Biochemist: This site on a DUF1579 domain-containing protein from Flavobacteriales mixes greasy side chains, acidic groups and glycine-bearing loops. How does a binder cover such a surface without leaving polar groups stranded?

The target is: MKKLFLFLFTAILTVTSSFGNNLSDDFEKLKSLEGKWQGTLERTDGTSDNLVLNYSLTSNGSALLEESDTGGVEMLTIFNYQNEELLSTHYCALQNKPVSVLKSNTNGEYVFITDSERSGLSKDKEAFVTSWKINLIPEDSNKIQYQYTVTGPEGVVFVAKAVLTKA

The starting minibinder, 76 residues long, is: SREEELKRELFEFLREQVRRYPELFPGVSDEEVRRFVESEAGRLLLQMFERLVERGKTFQFLVPWFNYLYRRSRRQ

Predicted structure:
Amino acid sequence: MKKLFLFLFTAILTVTSSFGNNLSDDFEKLKSLEGKWQGTLERTDGTSDNLVLNYSLTSNGSALLEESDTGGVEMLTIFNYQNEELLSTHYCALQNKPVSVLKSNTNGEYVFITDSERSGLSKDKEAFVTSWKINLIPEDSNKIQYQYTVTGPEGVVFVAKAVLTKA
Amino acid sequence: SREEELKRELFEFLREQVRRYPELFPGVSDEEVRRFVESEAGRLLLQMFERLVERGKTFQFLVPWFNYLYRRSRRQ
């Protein structure tokens, strides 16, 4: 009875640990974005732009580089995994650099939330990207959903959304 | 000067957007647009505009940032 009870506690802990995110595996799966993606980015303020994303691996595969072109405005985002963190560092046309942390991956929907303190940014003072969502669609490897939220001192400035197709 | 030319071109573009998106820019006059373009508050937008001109691109991306930066400048 004691050995069976210990085995049950071990199995329960193993199962709960298996349900936790393996952020290294999350990063490896995110590398499937490699290549070029295109679509229309629509914003909640009623504006829209052509969006092109190009993903490439750099630094011997330890970083995934996103080069974005939004209506002719170029920006960079770098994804990396280190020390049990999956980070997204965005170099914004607003001339700030929000650093975001992966908070969840649910069925291929990656949610990054900006750590404003790590970024040296405050919603009370300025606008910056506060969240990113990238939805890898298991049924269609040639399509993703891409979304971000810009928040400033008066709340959400806009939400931008696109359905992107692999070029 | 090149900067004055860019400011003039940006002013013309932004006043067109005020007419095109009246819900984003209610009651915004041409003088208010000109004052914004000449101000420190408009500097970031002028920098974005310059890069877009250099690349021969459209300027639609400027609209959401004009909305944000203009509203912010009115509170100062």
């Amino acid at each position: 009875m004691k050995k069976l009870f210990l085995f049950l506690f071990t199995a329960i802990l193993t199962v709960t640990s298996s349900f936790g995110n393996n952020l290294s595996d999350d990063f490896e799966k995110l590398k499937s974005l490699e290549g070029k993606w295109q679509g229309t980015l629509e914003r909640t303020d009623g504006t829209s732009d052509n969006l092109v994303l190009n993903y490439s691996l750099t630094s011997n595969g330890s970083a995934l580089l996103e080069e974005s072109d939004t209506g002719g405005v170029e920006m960079l985002t770098i994804f990396n995994y280190q020390n049990e963190e999956l980070l997204s560092t965005h170099y914004c046309a607003l001339q700030n650099k929000p650093v975001s942390v992966l908070k969840s991956n649910t069925n291929g929907e990656y949610v990054f939330i900006t750590d404003s303190e790590r970024s040296g940014l405050s919603k009370d003072k300025e606008a910056f990207v506060t969240s990113w969502k990238i939805n890898l669609i298991p049924e269609d490897s040639n399509k993703i959903q891409y979304q971000y939220t810009v928040t400033g001192p008066e709340g959400v400035v806009f939400v931008a959304k696109a359905v992107l197709t692999k070029a | 000067s090149r900067e004055e030319e860019l400011k003039r071109e940006l002013f013309e573009f932004l006043r067109e957007q005020v007419r095109r998106y009246p819900e984003l820019f209610p009651g915004v006059s041409d003088e208010e647009v000109r004052r914004f373009v000449e101000s420190e508050a408009g500097r970031l937008l002028l920098q974005m505009f310059e890069r877009l001109v250099e690349r021969g691109k459209t300027f639609q991306f400027l609209v959401p940032w004009f909305n944000y930066l203009y509203r912010r400048s009115r509170r100062q």

Structural biologist: All structures and binding outcomes here are computed predictions, not laboratory measurements. Initially, the binder's third and fourth helices make most of the contacts.

Biochemist: What happens with M48Y and Q60N together?

Structural biologist: That candidate scores below the start. Met48, in helix 3, rests on target Ala93 and Leu94, and Gln60, in helix 4, on target Asp49. The variant has no reliable placement. Tyrosine may fit less readily than flexible methionine, but either replacement could be responsible.

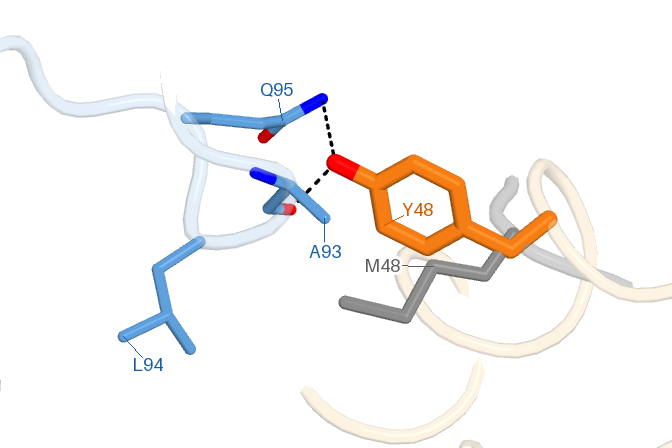
M48Y beside target Ala93, Leu94 and Gln95, with the old side chain gray, the new orange and target residues blue. Only one of the repeated predictions is pictured each time, with dashes for its possible hydrogen bonds; the text follows the consensus of the predictions, so the two can differ.

Biochemist: And F61Y, in helix 4?

Structural biologist: It scores above the start and is kept. Phe61 touches target Thr70 and Val73, while Tyr61 also reaches target Met75 and Ala93. The hydroxyl lengthens the side chain, probably filling this spot better while preserving the ring.

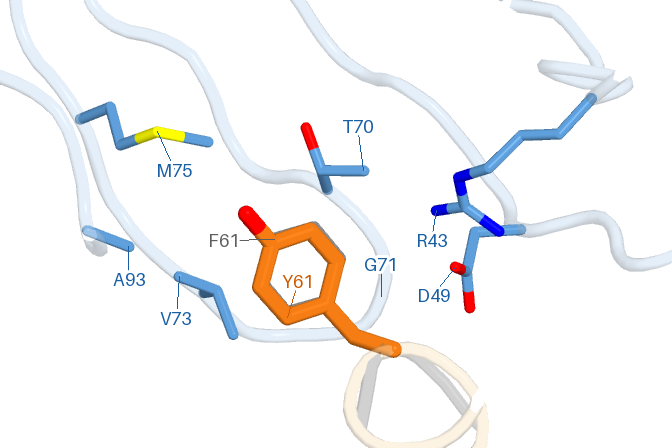
F61Y among target Thr70, Val73, Met75 and Ala93.

Biochemist: What about L44Q, in helix 3?

Structural biologist: This scores far below the best design so far. Leu44 lies against target Leu94 and Gln95, whereas Gln44 finds no lasting partner, and binder Arg55, Val63 and Arg72 lose contacts too. A polar amide is probably poor cover for a leucine.

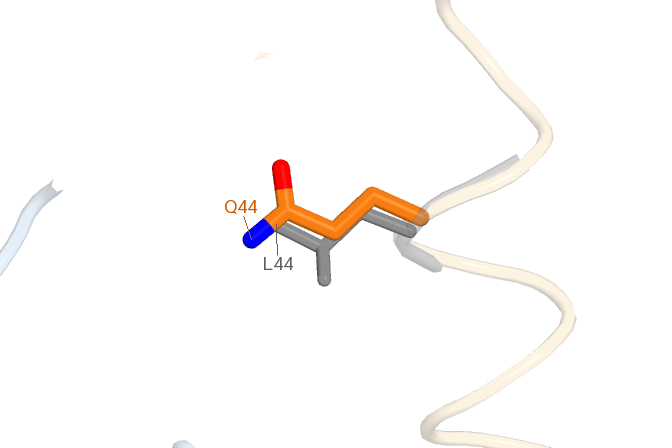
L44Q, with the old binder laid onto the new pose.

Biochemist: How does R55Y fare, further along that helix?

Structural biologist: It scores far below the F61Y design. Arg55 forms salt bridges with target Asp69 and Glu74 and hydrogen-bonds to the target's Gly72 backbone. With tyrosine, no convincing complex emerges, plausibly because a neutral ring cannot balance those acids.

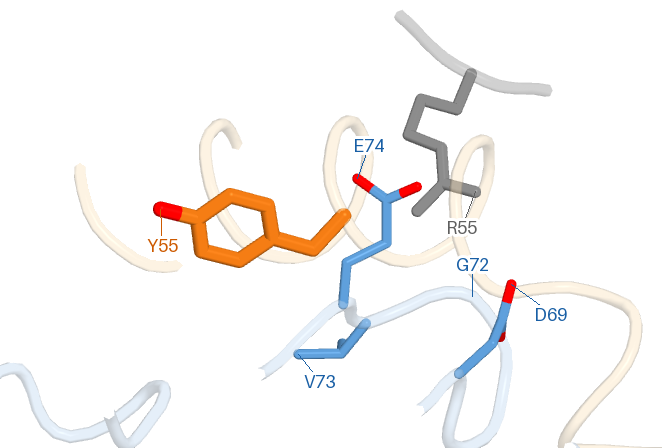
R55Y laid onto the earlier pose, near target Asp69, Gly72 and Glu74.

Biochemist: Suppose K57R comes with Q60G?

Structural biologist: The pair scores above the best design so far, and both carry forward. In the loop between helices 3 and 4, Lys57 only touches target Gly72, while Arg57 adds salt bridges to target Asp69 and Glu74. Gly60 merely grazes target Asp49, where glutamine packed, and Gly71. Binder Thr58 gains a hydrogen bond to the target's Gly71 backbone, though Arg55 stops packing against Glu74. Charge pairing and extra room could both contribute.

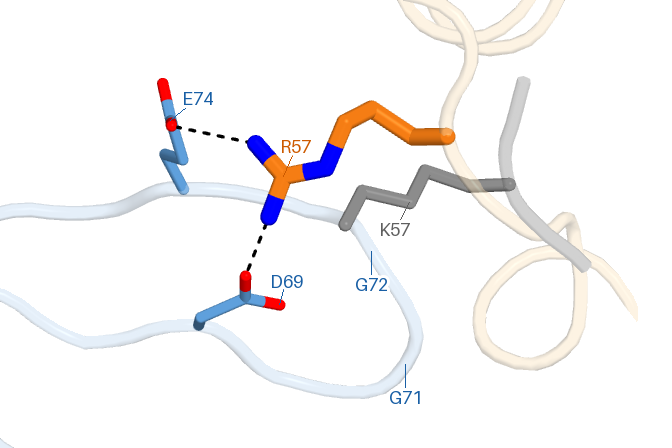
K57R beside target Asp69, Gly72 and Glu74.

Biochemist: What does F59S do in that loop?

Structural biologist: It scores about level and is not kept. Phe59 only brushes target Gly71, while Ser59 hydrogen-bonds to its backbone. Binder Arg55 gains contacts, but Thr58 loses its own bond to Gly71, so the changes may cancel.

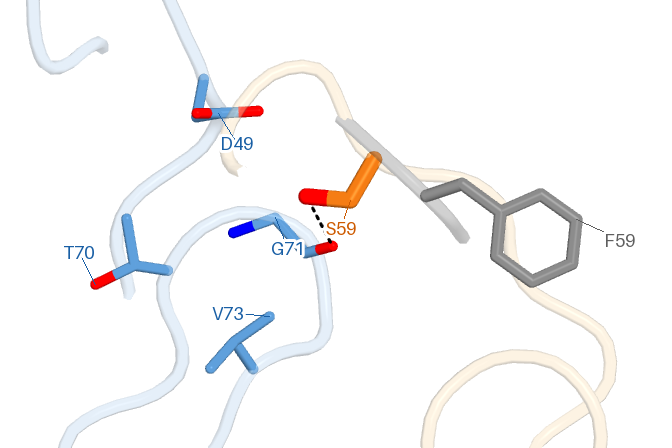
F59S near target Asp49, Thr70 and Gly71.

Biochemist: And L46F with R55K, both in helix 3?

Structural biologist: This candidate scores above the best design so far and takes its place. Neither Leu46 nor Phe46 steadily touches the target, and Lys55 retains arginine's salt bridge to target Glu74. Binder Tyr61 gains a backbone-to-backbone hydrogen bond with target Gly71. That suggests better seating, though neither replacement can claim it alone.

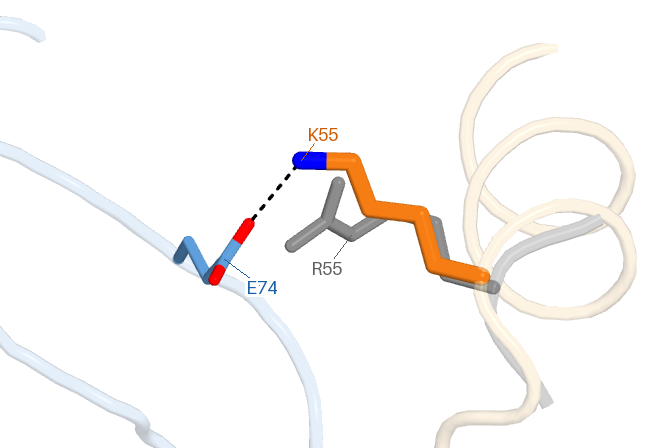
R55K beside target Glu74.

Biochemist: What comes of L52G plus Y68P?

Structural biologist: Together they score far below the best design so far. Leu52, in helix 3, covers target Gly72 and Val73, and Tyr68, in helix 4, covers target Ala127 and Val157. The variant cannot be placed confidently. Both replacements remove bulk and tend to destabilize helices, so either could be at fault.

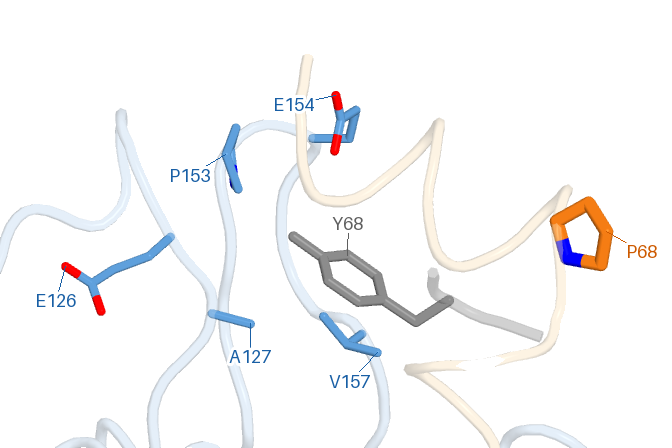
Y68P laid onto the earlier pose, near target Ala127 and Val157.

Biochemist: How about T58S?

Structural biologist: Serine scores below threonine. Both hydrogen-bond to the target's Gly71 backbone, but binder Tyr61 loses its contacts with that glycine, and Arg57 its packing against target Glu74. Threonine's methyl group may help shape the loop.

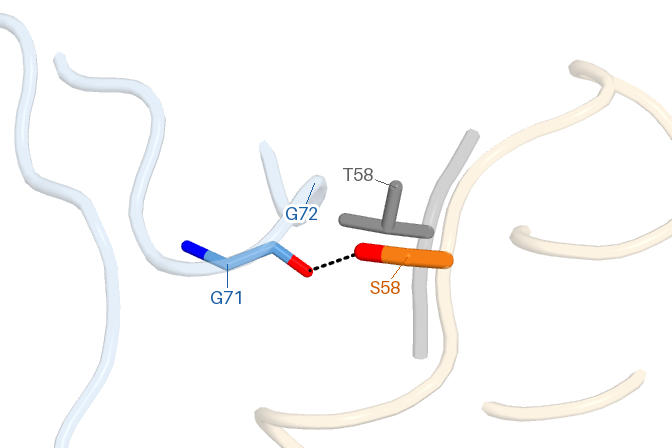
T58S beside target Gly71 and Gly72.

Biochemist: And Y21N with W65L?

Structural biologist: The combination scores far below the best design so far. Tyr21, in a binder loop, leans on target Thr47, a contact Asn21 lacks. Trp65, in helix 4, spans target Leu94, Val150 and Phe158, while Leu65 scarcely reaches Leu94. Losing either ring could matter.

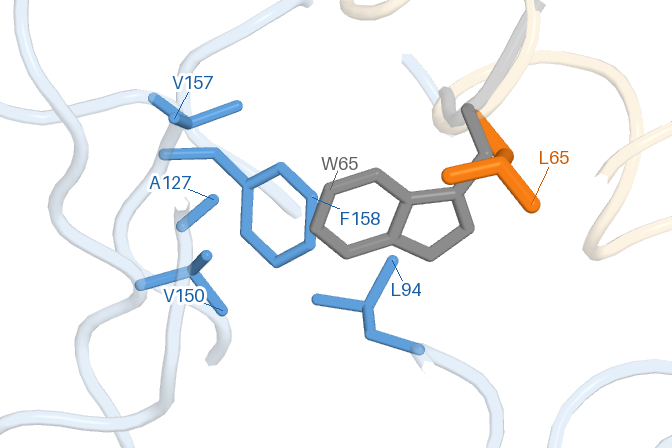
W65L among target Leu94, Val150 and Phe158.

Biochemist: What of T58I paired with V63A?

Structural biologist: That scores far below the best design so far. Thr58 bonds to the target's Gly71 backbone, and Val63, in helix 4, skims target Thr47. The variant has no dependable pose. Isoleucine lacks threonine's hydroxyl, a plausible cause, but alanine's share is unknown.

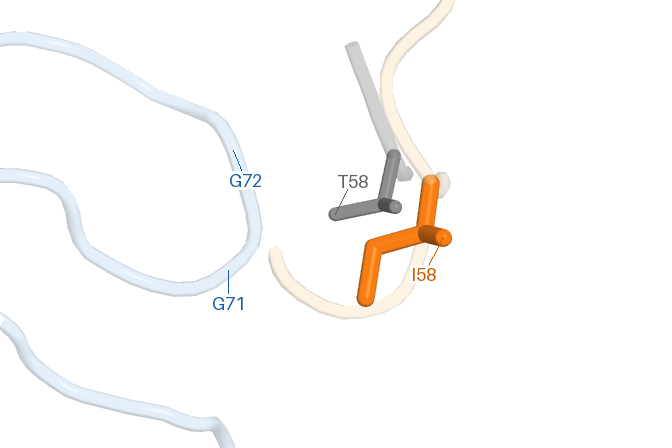
T58I near target Gly71 and Gly72.

Biochemist: Where does K55N with Y68M land?

Structural biologist: It scores far below the best design so far. Lysine's salt bridge to target Glu74 dwindles to a glancing contact with Asn55. Met68 keeps tyrosine's contact with target Val157 but loses Ala127, and the binder's Thr58 and Tyr61 hydrogen bonds to target Gly71 disappear. Lost charge and reduced coverage may both count.

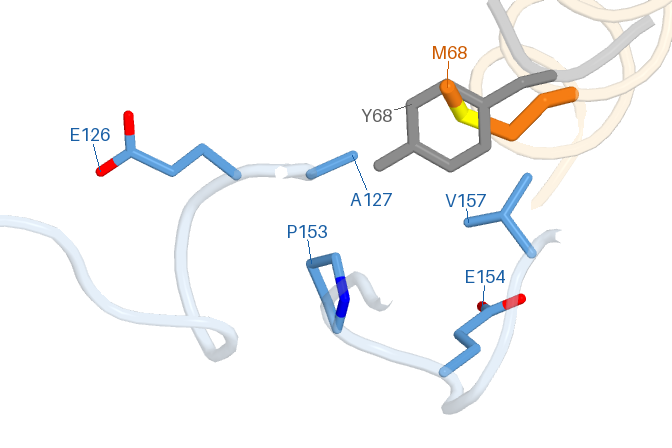
Y68M near target Ala127 and Val157.

Biochemist: And R57E together with F59L?

Structural biologist: This candidate scores below the best design so far. Glu57 still touches target Gly72, but lacks arginine's hydrogen bond there and its salt bridges to target Asp69 and Glu74. Leu59 loses phenylalanine's faint contact with target Gly71. Repulsion between acids is a likely factor, though it is not isolated.

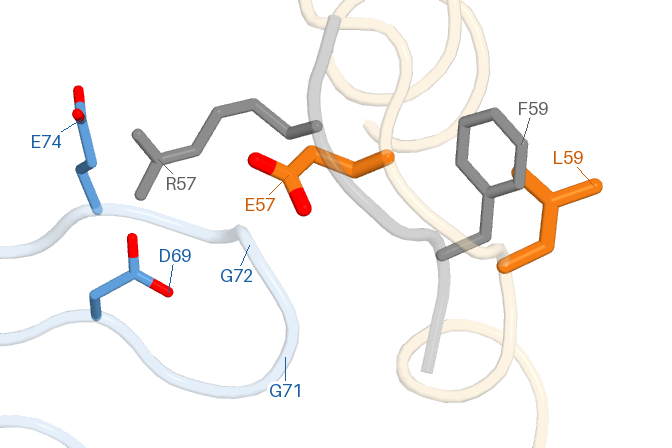
R57E and F59L beside target Asp69, Gly71, Gly72 and Glu74.

Biochemist: What does F59E do?

Structural biologist: Glutamate scores far below phenylalanine. The light touch on target Gly71 goes, and binder Arg57 loses its salt bridge to target Glu74 and its hydrogen bond to target Gly72. Since serine is tolerated here, the trouble is probably negative charge near an acidic patch, rather than the missing ring.

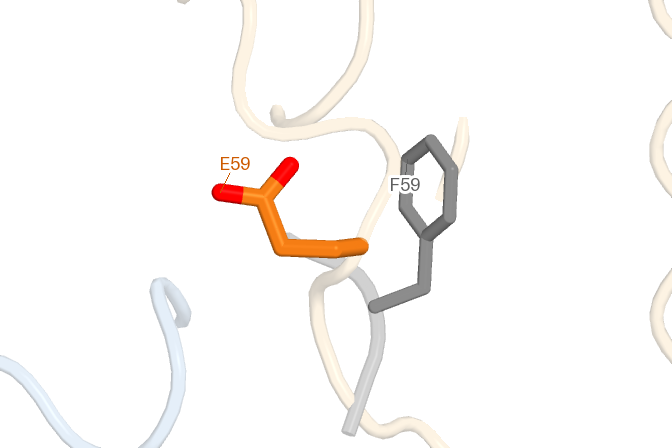
F59E, with the old binder laid onto the new pose.

Biochemist: And W65L by itself?

Structural biologist: It scores below the best design so far. Leucine again only grazes target Leu94 and gives up Val150 and Phe158, apparently too small to span tryptophan's hydrophobic patch. The drop is milder than with Y21N included, suggesting that replacement carries its own cost.

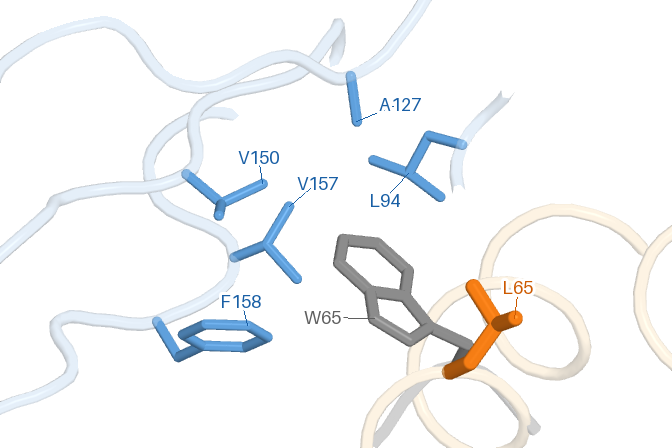
W65L beside target Leu94, Val150 and Phe158.

Biochemist: What about the reversal, Y61F?

Structural biologist: Phenylalanine scores far below tyrosine. It retains target Thr70, Val73, Met75 and Ala93, but loses the packing and backbone hydrogen bond at Gly71, while binder Arg57 lets go of target Glu74. So reach alone cannot explain tyrosine's advantage. Its hydroxyl may indirectly help position the neighboring loop.

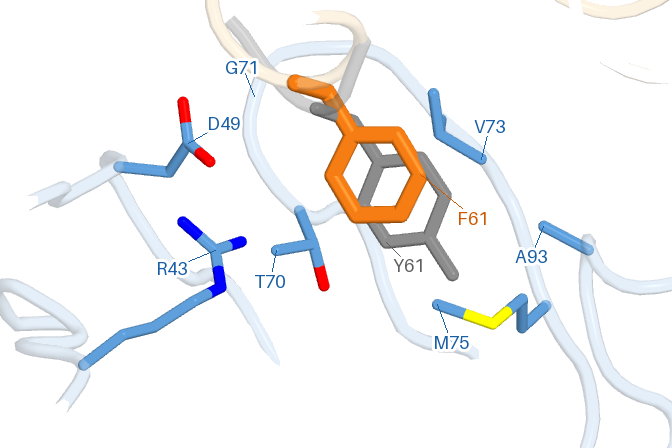
Y61F among target Thr70, Gly71, Val73, Met75 and Ala93.

Biochemist: How does L69F fare, in helix 4?

Structural biologist: It scores above the best design so far and is kept. Leu69 has no steady partner on the target, whereas Phe69 reaches target Leu94. The larger ring probably extends the hydrophobic cover supplied by binder Leu44, Met48 and Trp65.

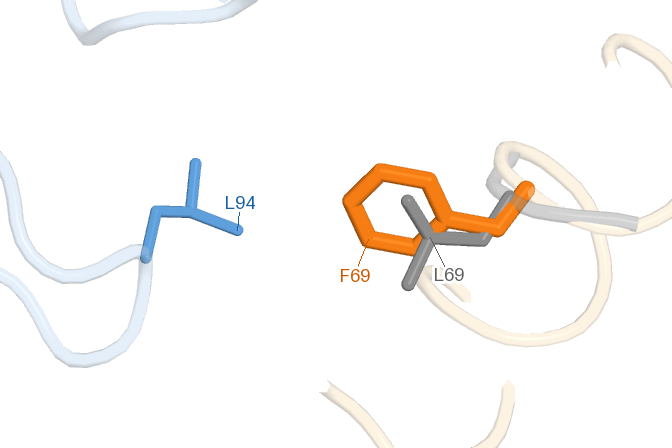
L69F beside target Leu94.

Biochemist: Which design is best overall?

Structural biologist: The one carrying L46F, R55K, K57R, Q60G, F61Y and L69F. It scores far above the start, with a confidently predicted interface.

Its sequence is: SREEELKRELFEFLREQVRRYPELFPGVSDEEVRRFVESEAGRLLFQMFERLVEKGRTFGYLVPWFNYFYRRSRRQ

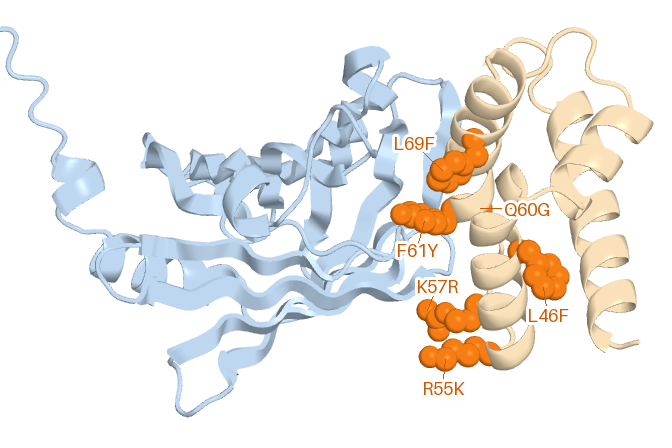
The final complex, with the target pale blue, the binder pale orange and side chains that differ from the start as orange spheres.

Biochemist: So what does this target want from a binder?

Structural biologist: The predictions favor hydrophobic cover around target Leu94, with leucine at binder position 44, tryptophan at 65 and phenylalanine at 69. Binder Met48, Leu52 and Tyr68 add packing, although their evidence comes from paired replacements. Facing target Asp69 and Glu74, positive side chains are favored, here Lys55 and Arg57. Against the target's Gly71 backbone, the preferred arrangement is Thr58, Gly60 and Tyr61, each making a hydrogen bond.

The predictions argue against a polar amide at 44, a neutral residue at 55, a smaller side chain at 65 and acids in the loop around 57 to 59, and probably against helix breakers at 52 and 68. Even removing Thr58's methyl group or Tyr61's hydroxyl is expected to weaken binding.